Fitting a nanobody to a bacterial DUF3795 protein

A protein surface that mixes charged and oily side chains poses an awkward chemical problem. Covering the oily groups is favorable, but it can also strip water from the charges beside them, a cost the binder has to repay. The largely helical site in this study, on a bacterial DUF3795 domain-containing protein, was such a surface, and the binder was a 122-residue nanobody.

Target sequence: MNMIGVCGDNCSCCPRYLATQARSLEELEKVKELWVRLGLRDRDFSVHNLACSGCTPKNTCAYSKIRDCAYEKGIDNCGLCQEYPCESIMVVFEKSMDLKSKASDVCSPEEIEVLDKAFFSKEKNLDQVRSNTK

Starting nanobody: QLQLVESGGGLVQAGGSLRLSCTASGFTINMGWFRQGPGKEREFVASISYLGLFTYYADSVKGRFTISRDNAKNTLYLQMNSLKSEDTAVYYCATARRFRRRLVKPEEYDYWGKGTRVTVSS

Predicted starting complex, target first:
Amino acid sequence: MNMIGVCGDNCSCCPRYLATQARSLEELEKVKELWVRLGLRDRDFSVHNLACSGCTPKNTCAYSKIRDCAYEKGIDNCGLCQEYPCESIMVVFEKSMDLKSKASDVCSPEEIEVLDKAFFSKEKNLDQVRSNTK
Amino acid sequence: QLQLVESGGGLVQAGGSLRLSCTASGFTINMGWFRQGPGKEREFVASISYLGLFTYYADSVKGRFTISRDNAKNTLYLQMNSLKSEDTAVYYCATARRFRRRLVKPEEYDYWGKGTRVTVSS
Repeated sequence: MNMIGVCGDNCSCCPRYLATQARSLEELEKVKELWVRLGLRDRDFSVHNLACSGCTPKNTCAYSKIRDCAYEKGIDNCGLCQEYPCESIMVVFEKSMDLKSKASDVCSPEEIEVLDKAFFSKEKNLDQVRSNTK
Repeated sequence: QLQLVESGGGLVQAGGSLRLSCTASGFTINMGWFRQGPGKEREFVASISYLGLFTYYADSVKGRFTISRDNAKNTLYLQMNSLKSEDTAVYYCATARRFRRRLVKPEEYDYWGKGTRVTVSS
């Protein structure tokens, strides 16, 4: 069973989450380099802010609005929400697919495979969560 | 019930321009333009995502038509330049309930306007 975050990302495959669980600054530095190539962070961004223990209010997250919404509703992810799919989650999906379209220019095929499992399957994962909960 | 109302159609000479509008009565996600010419099946013209990050055009209109939207006004636009007689059709506005990166098939759209007629004379 994969661990599906608020936005539908797969934390079981996420480089941030895995590097944090391993307590590896070296692995977090590799993640930072990848984020810089993707245009998500500048090189002067502190690598310590890339640590991620899951969808908690303490983590640095590009989608904090929907994370905070899920927290207030007491649900694990947006697939469990009565309003799914709402405007906020649809904006997240569009931004995510825009990033995916740019990733092929700067990432190896191996990196794309990891990113696709971890970050580019949000809607698919949340649809599956929704379907399972009826 | 979500309603889509097209406007801006009319008679125009070949080489001319028209701008179509489609006003939605509520929240829309992906939107698109389709057209149906005399004796033809409905065909895809253009589509745009909610933020406008993904746009697609049928090959027959690329470079001549531009799709855009103004979300503050719930309005979709189609700027049609360099019009040809084969552009003569009823133009339909459509929207879907879901985000999809690419929505070019009519069956993927959930709500449709009644259409606006464009006639291109030679």

All structures and binding effects here are computed estimates that only experiments could confirm. Residues are numbered sequentially along each chain, without an antibody numbering scheme, and CDR1, CDR2 and CDR3 are the nanobody's variable loops. Each trial was compared with the parent sequence, meaning the best design up to that point.

Trial 1. For the nanobody in complex with the target, L103A was predicted to enhance affinity. The starting design could not be placed reliably on the target, so the contacts of this CDR3 leucine were unknown, and the new alanine made no lasting contact. Removing bulk may have helped the loop settle, but the contacts did not explain the gain. L103A was carried forward.

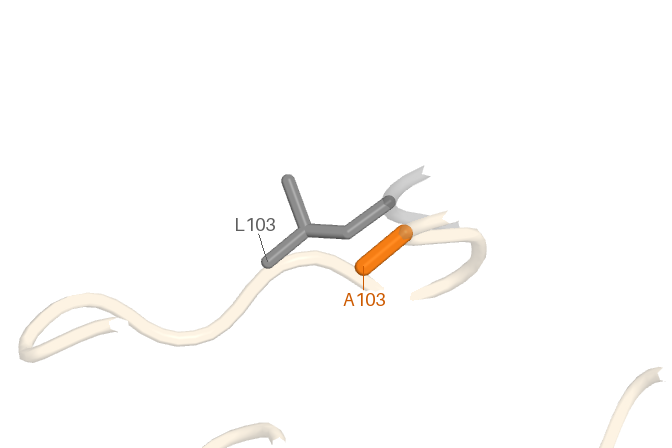
The L103A mutation, with no target residue near enough to draw; close-ups show the old side chain in gray, the new one in orange and target residues in blue. Only one of the repeated predictions is pictured each time, with dashes for its possible hydrogen bonds; the text follows the consensus of the predictions, so the two can differ.

Trial 2. The likely effect of Y50W, in CDR2, was much weaker predicted binding. The tyrosine had rested against target V91 and made a backbone hydrogen bond to target E94, whereas the tryptophan variant had no dependable binding position. Both residues are aromatic, so the larger double ring may simply have fitted poorly. The parent sequence kept its tyrosine.

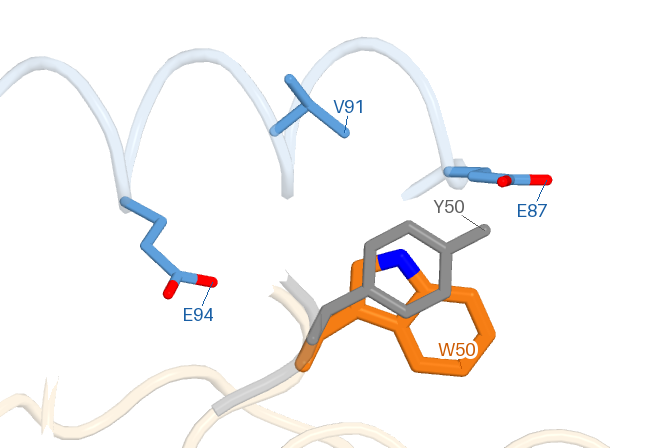
Y50W, shown with target residues E87, V91 and E94.

Trial 3. Modelled engagement of the target by the G52R and L53D double variant waned sharply. In CDR2, G52 had only grazed target E94, while L53 had made a backbone hydrogen bond to E94 and lain against both it and target D98. The variant could not be placed with confidence and was dropped. Aspartate may have been repelled by those acids, or arginine may have crowded the loop, but the effects could not be separated.

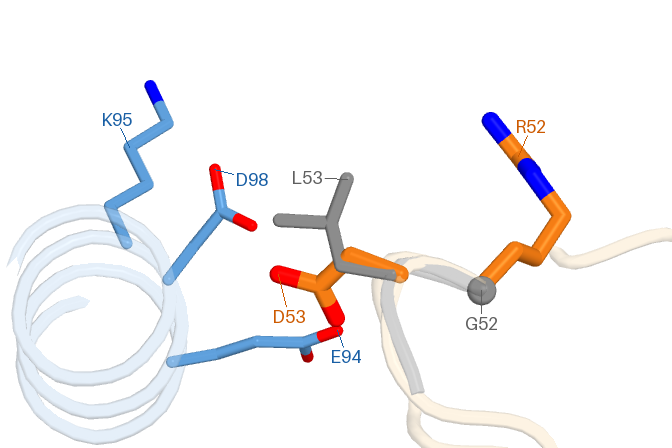
G52R and L53D laid onto the parent's pose, with target E94, K95 and D98.

Trial 4. With F54L, the nanobody's predicted hold on the target became looser. This CDR2 phenylalanine had covered target E94, M97 and D98, and with leucine no reliable complex emerged. Hydrophobic character alone was apparently insufficient, perhaps because a flat ring better covered the methionine and the carbon stems of the acids. The mutation was not kept.

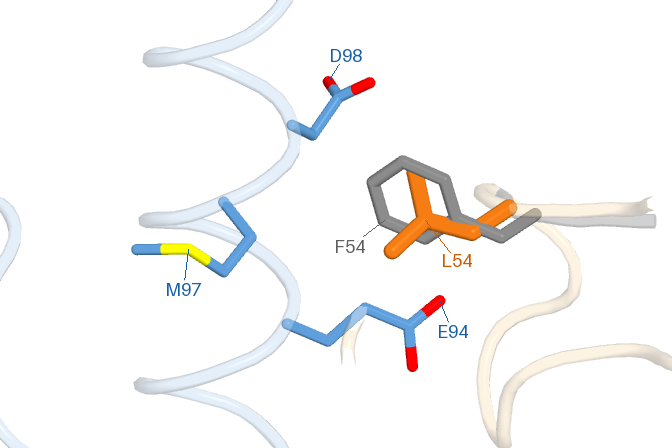
F54L, shown with target E94, M97 and D98.

Trial 5. Computed against the parent sequence, F54P came out negative for binding. The ring that had met target E94, M97 and D98 was again removed, and the binding geometry again became uncertain. Proline also constrains the backbone, but loss of the ring was the simplest explanation shared with leucine. F54 stayed.

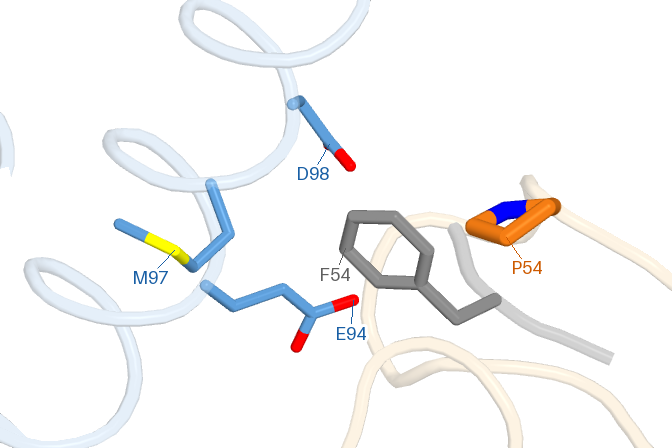
F54P, shown with target E94, M97 and D98.

Trial 6. In the modelled complex, F99K was a strongly affinity-reducing mutation. The CDR3 phenylalanine had nestled against target F93, E94 and M97, while the lysine variant found no convincing position and was discarded. A positive charge might look attractive near E94, but a flexible, charged chain was probably a poor substitute for a ring against phenylalanine and methionine.

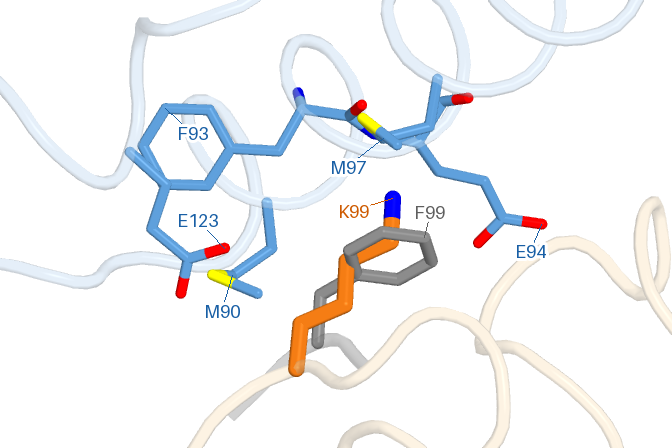
F99K, shown with target M90, F93, E94, M97 and E123.

Trial 7. The expected effect of T55I was stronger binding. At this position, next to the nanobody's F54, neither threonine nor isoleucine touched the target consistently, so the contacts offered no explanation. Isoleucine keeps threonine's branched shape without its hydroxyl and may have supported CDR2 indirectly. T55I joined the parent sequence.

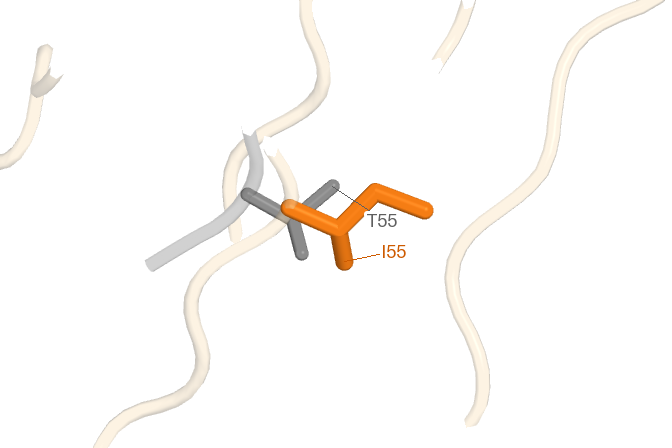
T55I, with no target residue close enough to show.

Trial 8. Predicted engagement of the target by the L53A variant intensified. Like leucine, alanine made a backbone hydrogen bond to target E94 and sat against target E94 and D98. The extra carbons of leucine therefore seemed dispensable, and trimming them may have left the acids better exposed to water. L53A was retained.

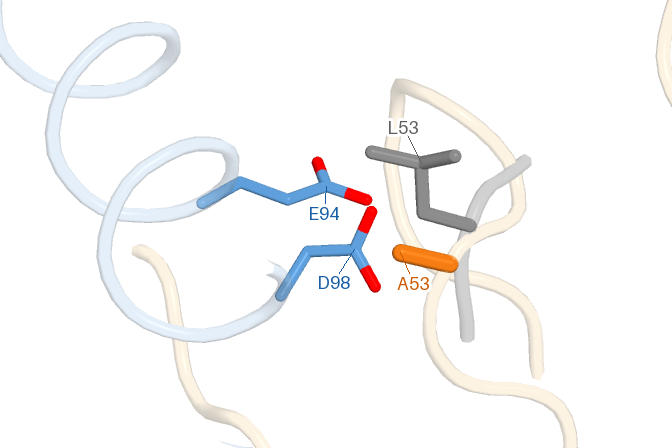
L53A, shown with target E94 and D98.

Trial 9. With A96P and E108Q together, the computed hold on the target became tighter. Neither CDR3 position made a steady contact before or after, but F27 and I29 in CDR1 gained packing against target V91. Proline may have stiffened CDR3, or removing a negative charge may have altered how the loops sat. Neither mutation could be credited alone, and both were carried forward.

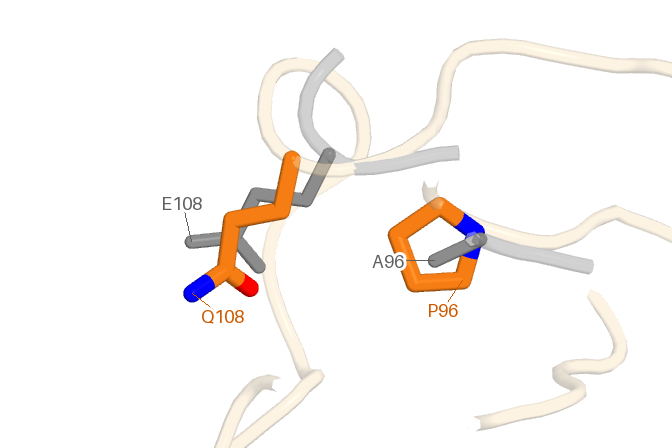
A96P and E108Q, with no target residue within drawing range.

Trial 10. Computed against the parent sequence, A53K was about flat for binding. Lysine preserved alanine's backbone hydrogen bond to target E94 and its packing on E94 and D98, and added a salt bridge to D98. However, it also approached the like charge of target K102, and the nanobody's G52 lost its backbone hydrogen bond to E94. The gain and the costs plausibly cancelled, and alanine remained.

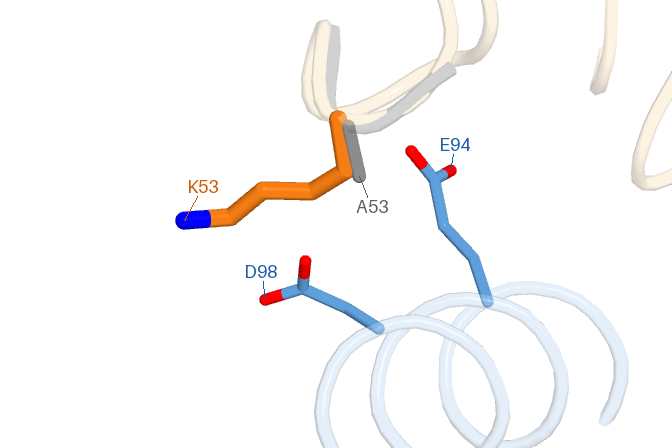
A53K, shown with target E94 and D98.

Trial 11. For the nanobody bound to its target, A53H was predicted to reduce affinity greatly. The nanobody shifted, and in place of alanine's contacts with target E94 and D98, histidine merely brushed target S104 and D105. The backbone hydrogen bonds from nanobody positions 52 and 53 to E94 disappeared. Since leucine and lysine had both fitted here, the rigid ring was a likelier cause than size alone. The mutation was set aside.

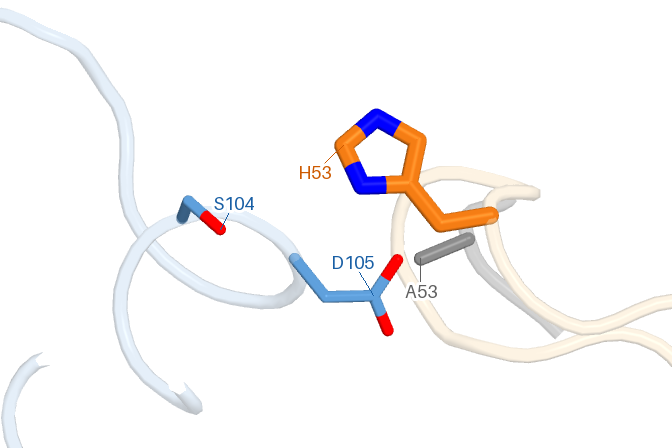
A53H, with the parent nanobody laid onto the new pose and target S104 and D105 drawn.

Trial 12. The predicted effect of R98S, in CDR3, was weaker binding. Arginine had leaned on target P85 and formed salt bridges with target E123 and D127, whereas serine only skimmed target P85, M90 and E123. A short, neutral side chain presumably could replace neither the reach nor the charge, and R98 was kept.

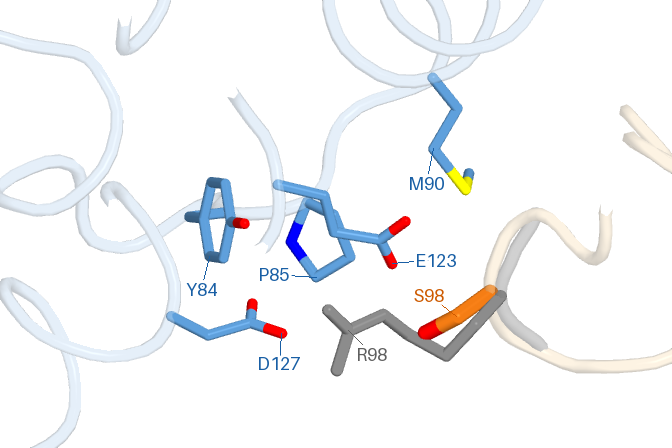
R98S, shown with target Y84, P85, M90, E123 and D127.

Trial 13. Modelled engagement of the target by the F27H variant fell steeply. This CDR1 phenylalanine had lain across target E87, M90 and V91, and histidine left the complex without a trustworthy arrangement. Its smaller, more polar ring was probably ill suited to the methionine and valine. The parent sequence was unchanged.

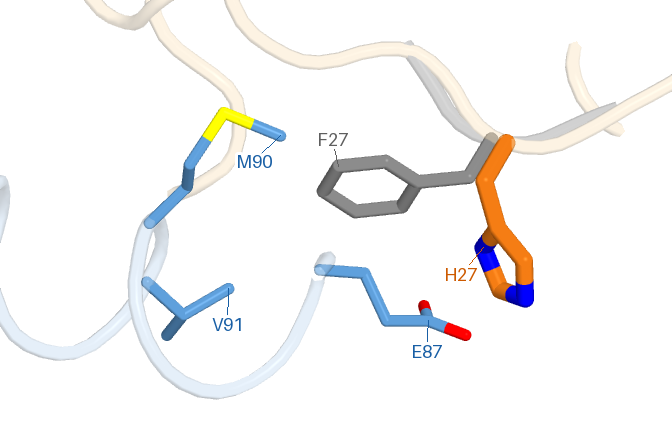
F27H laid onto the parent's pose, with target E87, M90 and V91.

Trial 14. With R98Y, the nanobody's expected hold on the target became looser. Tyrosine maintained the packing against target P85 but lost the salt bridges to target E123 and D127. Together with the serine result, this suggested that filling the space was not enough and that the positive charge mattered. Arginine stayed in place.

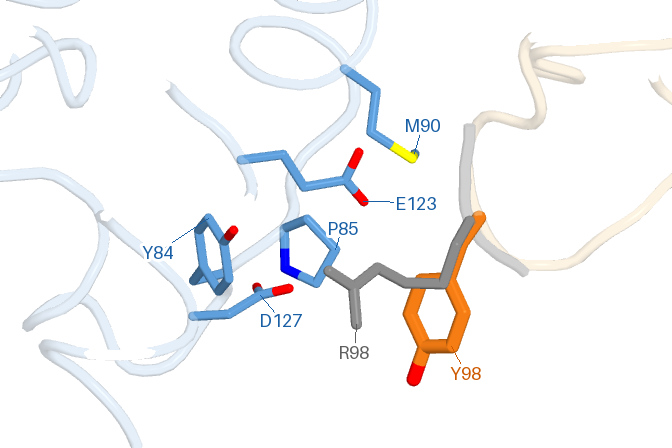
R98Y, shown with target Y84, P85, M90, E123 and D127.

Trial 15. Computed against the parent sequence, L51A with A53T was strongly negative for binding. The nanobody's L51 had pressed against target V91, E94 and K95, its A53 had met target E94 and D98, and both had made backbone hydrogen bonds to E94. The variant had no well-defined binding position and was rejected. Losing leucine's packing was a plausible cause, but threonine's branching could also have disturbed CDR2, and neither mutation was tested alone.

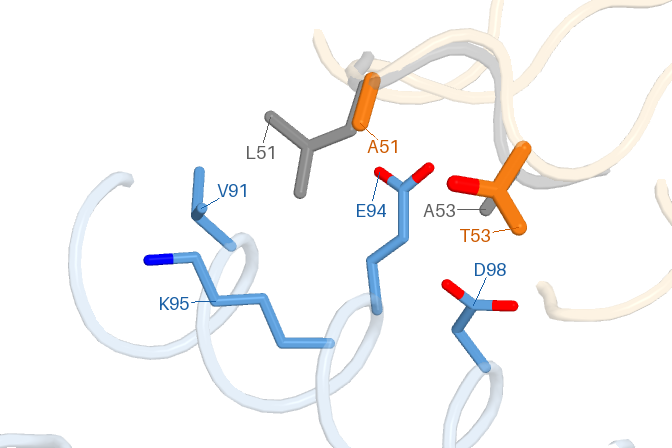
L51A and A53T laid onto the parent's pose, with target V91, E94, K95 and D98.

Trial 16. In the predicted complex, F54W with R101K was an affinity-reducing combination. Tryptophan kept phenylalanine's contact with target M97 but traded target E94 and D98 for S101, while lysine in CDR3 lost arginine's packing on M97. Elsewhere in the nanobody, I29 lost its packing on target V91, S49 its packing on target E94, and G52 its backbone hydrogen bond to E94. The larger ring may have nudged CDR2 away, though either mutation could have contributed. Neither was kept.

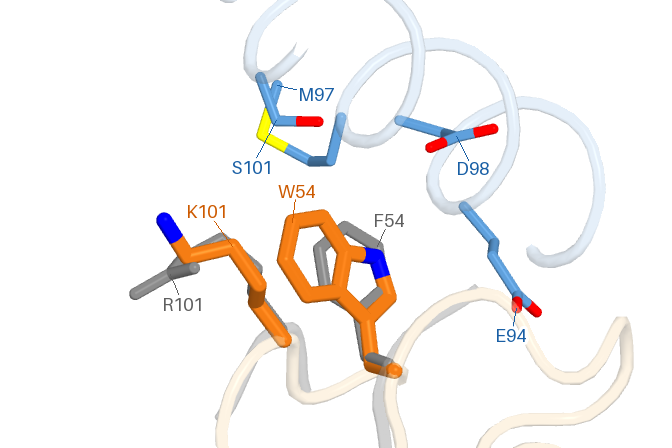
F54W and R101K, shown with target E94, M97, D98 and S101.

Trial 17. The expected effect of R98F with F99R was much weaker binding. The swap removed the arginine that had met target P85, E123 and D127 and the ring that had met target F93, E94 and M97, and no reliable complex remained. Because the composition of CDR3 was unchanged, the placement of charge and ring appeared to be what mattered. The parent sequence stood.

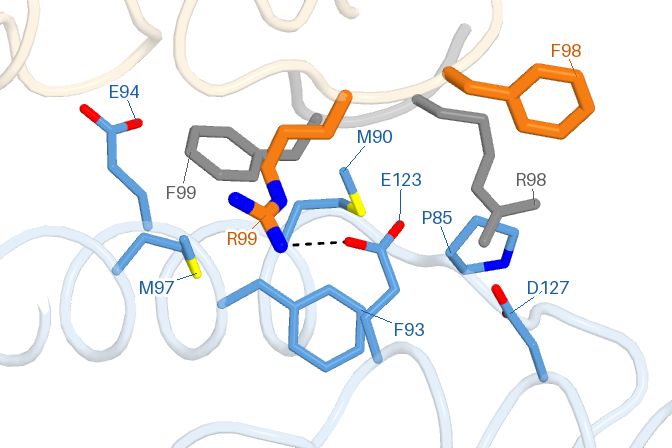
R98F and F99R, shown with target P85, M90, F93, E94, M97, E123 and D127.

The best design overall came from trial 9 and carried L53A, T55I, A96P, L103A and E108Q. It ranked far above the start in predicted binding, and its interface was modelled with confidence. Of its mutated positions, only 53 contacted the target steadily, so any benefit from the others was probably indirect.

Final nanobody: QLQLVESGGGLVQAGGSLRLSCTASGFTINMGWFRQGPGKEREFVASISYLGAFIYYADSVKGRFTISRDNAKNTLYLQMNSLKSEDTAVYYCATPRRFRRRAVKPEQYDYWGKGTRVTVSS

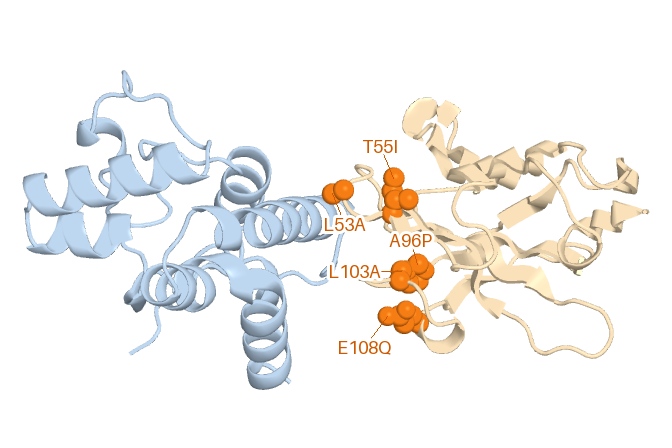
The whole final complex, with the target in pale blue, the nanobody in pale orange and side chains that differ from the start as orange spheres.

The predictions favored a binder organized around target E94, which received a hydrogen bond from the nanobody's S49 and backbone hydrogen bonds from Y50, L51, G52 and A53. Nonpolar packing surrounded this polar center. The nanobody's F27, I29, Y50 and L51 covered target V91 and its neighbors, while its F54, F99 and R101 gathered on target M97. Its R98 supplied a long, positive side chain for target E123 and D127.

The favored side chains were therefore phenylalanine at nanobody positions 27, 54 and 99, tyrosine at 50, arginine at 98, and alanine at 53, where lysine did about as well. Keeping L51, G52 and R101 also looked prudent, although each was changed only alongside another mutation. The predictions argued against polar replacements for F27 and F99, leucine or proline at 54, a larger ring at 50, histidine at 53, a neutral residue at 98, and changes that pulled the CDR2 backbone away from target E94.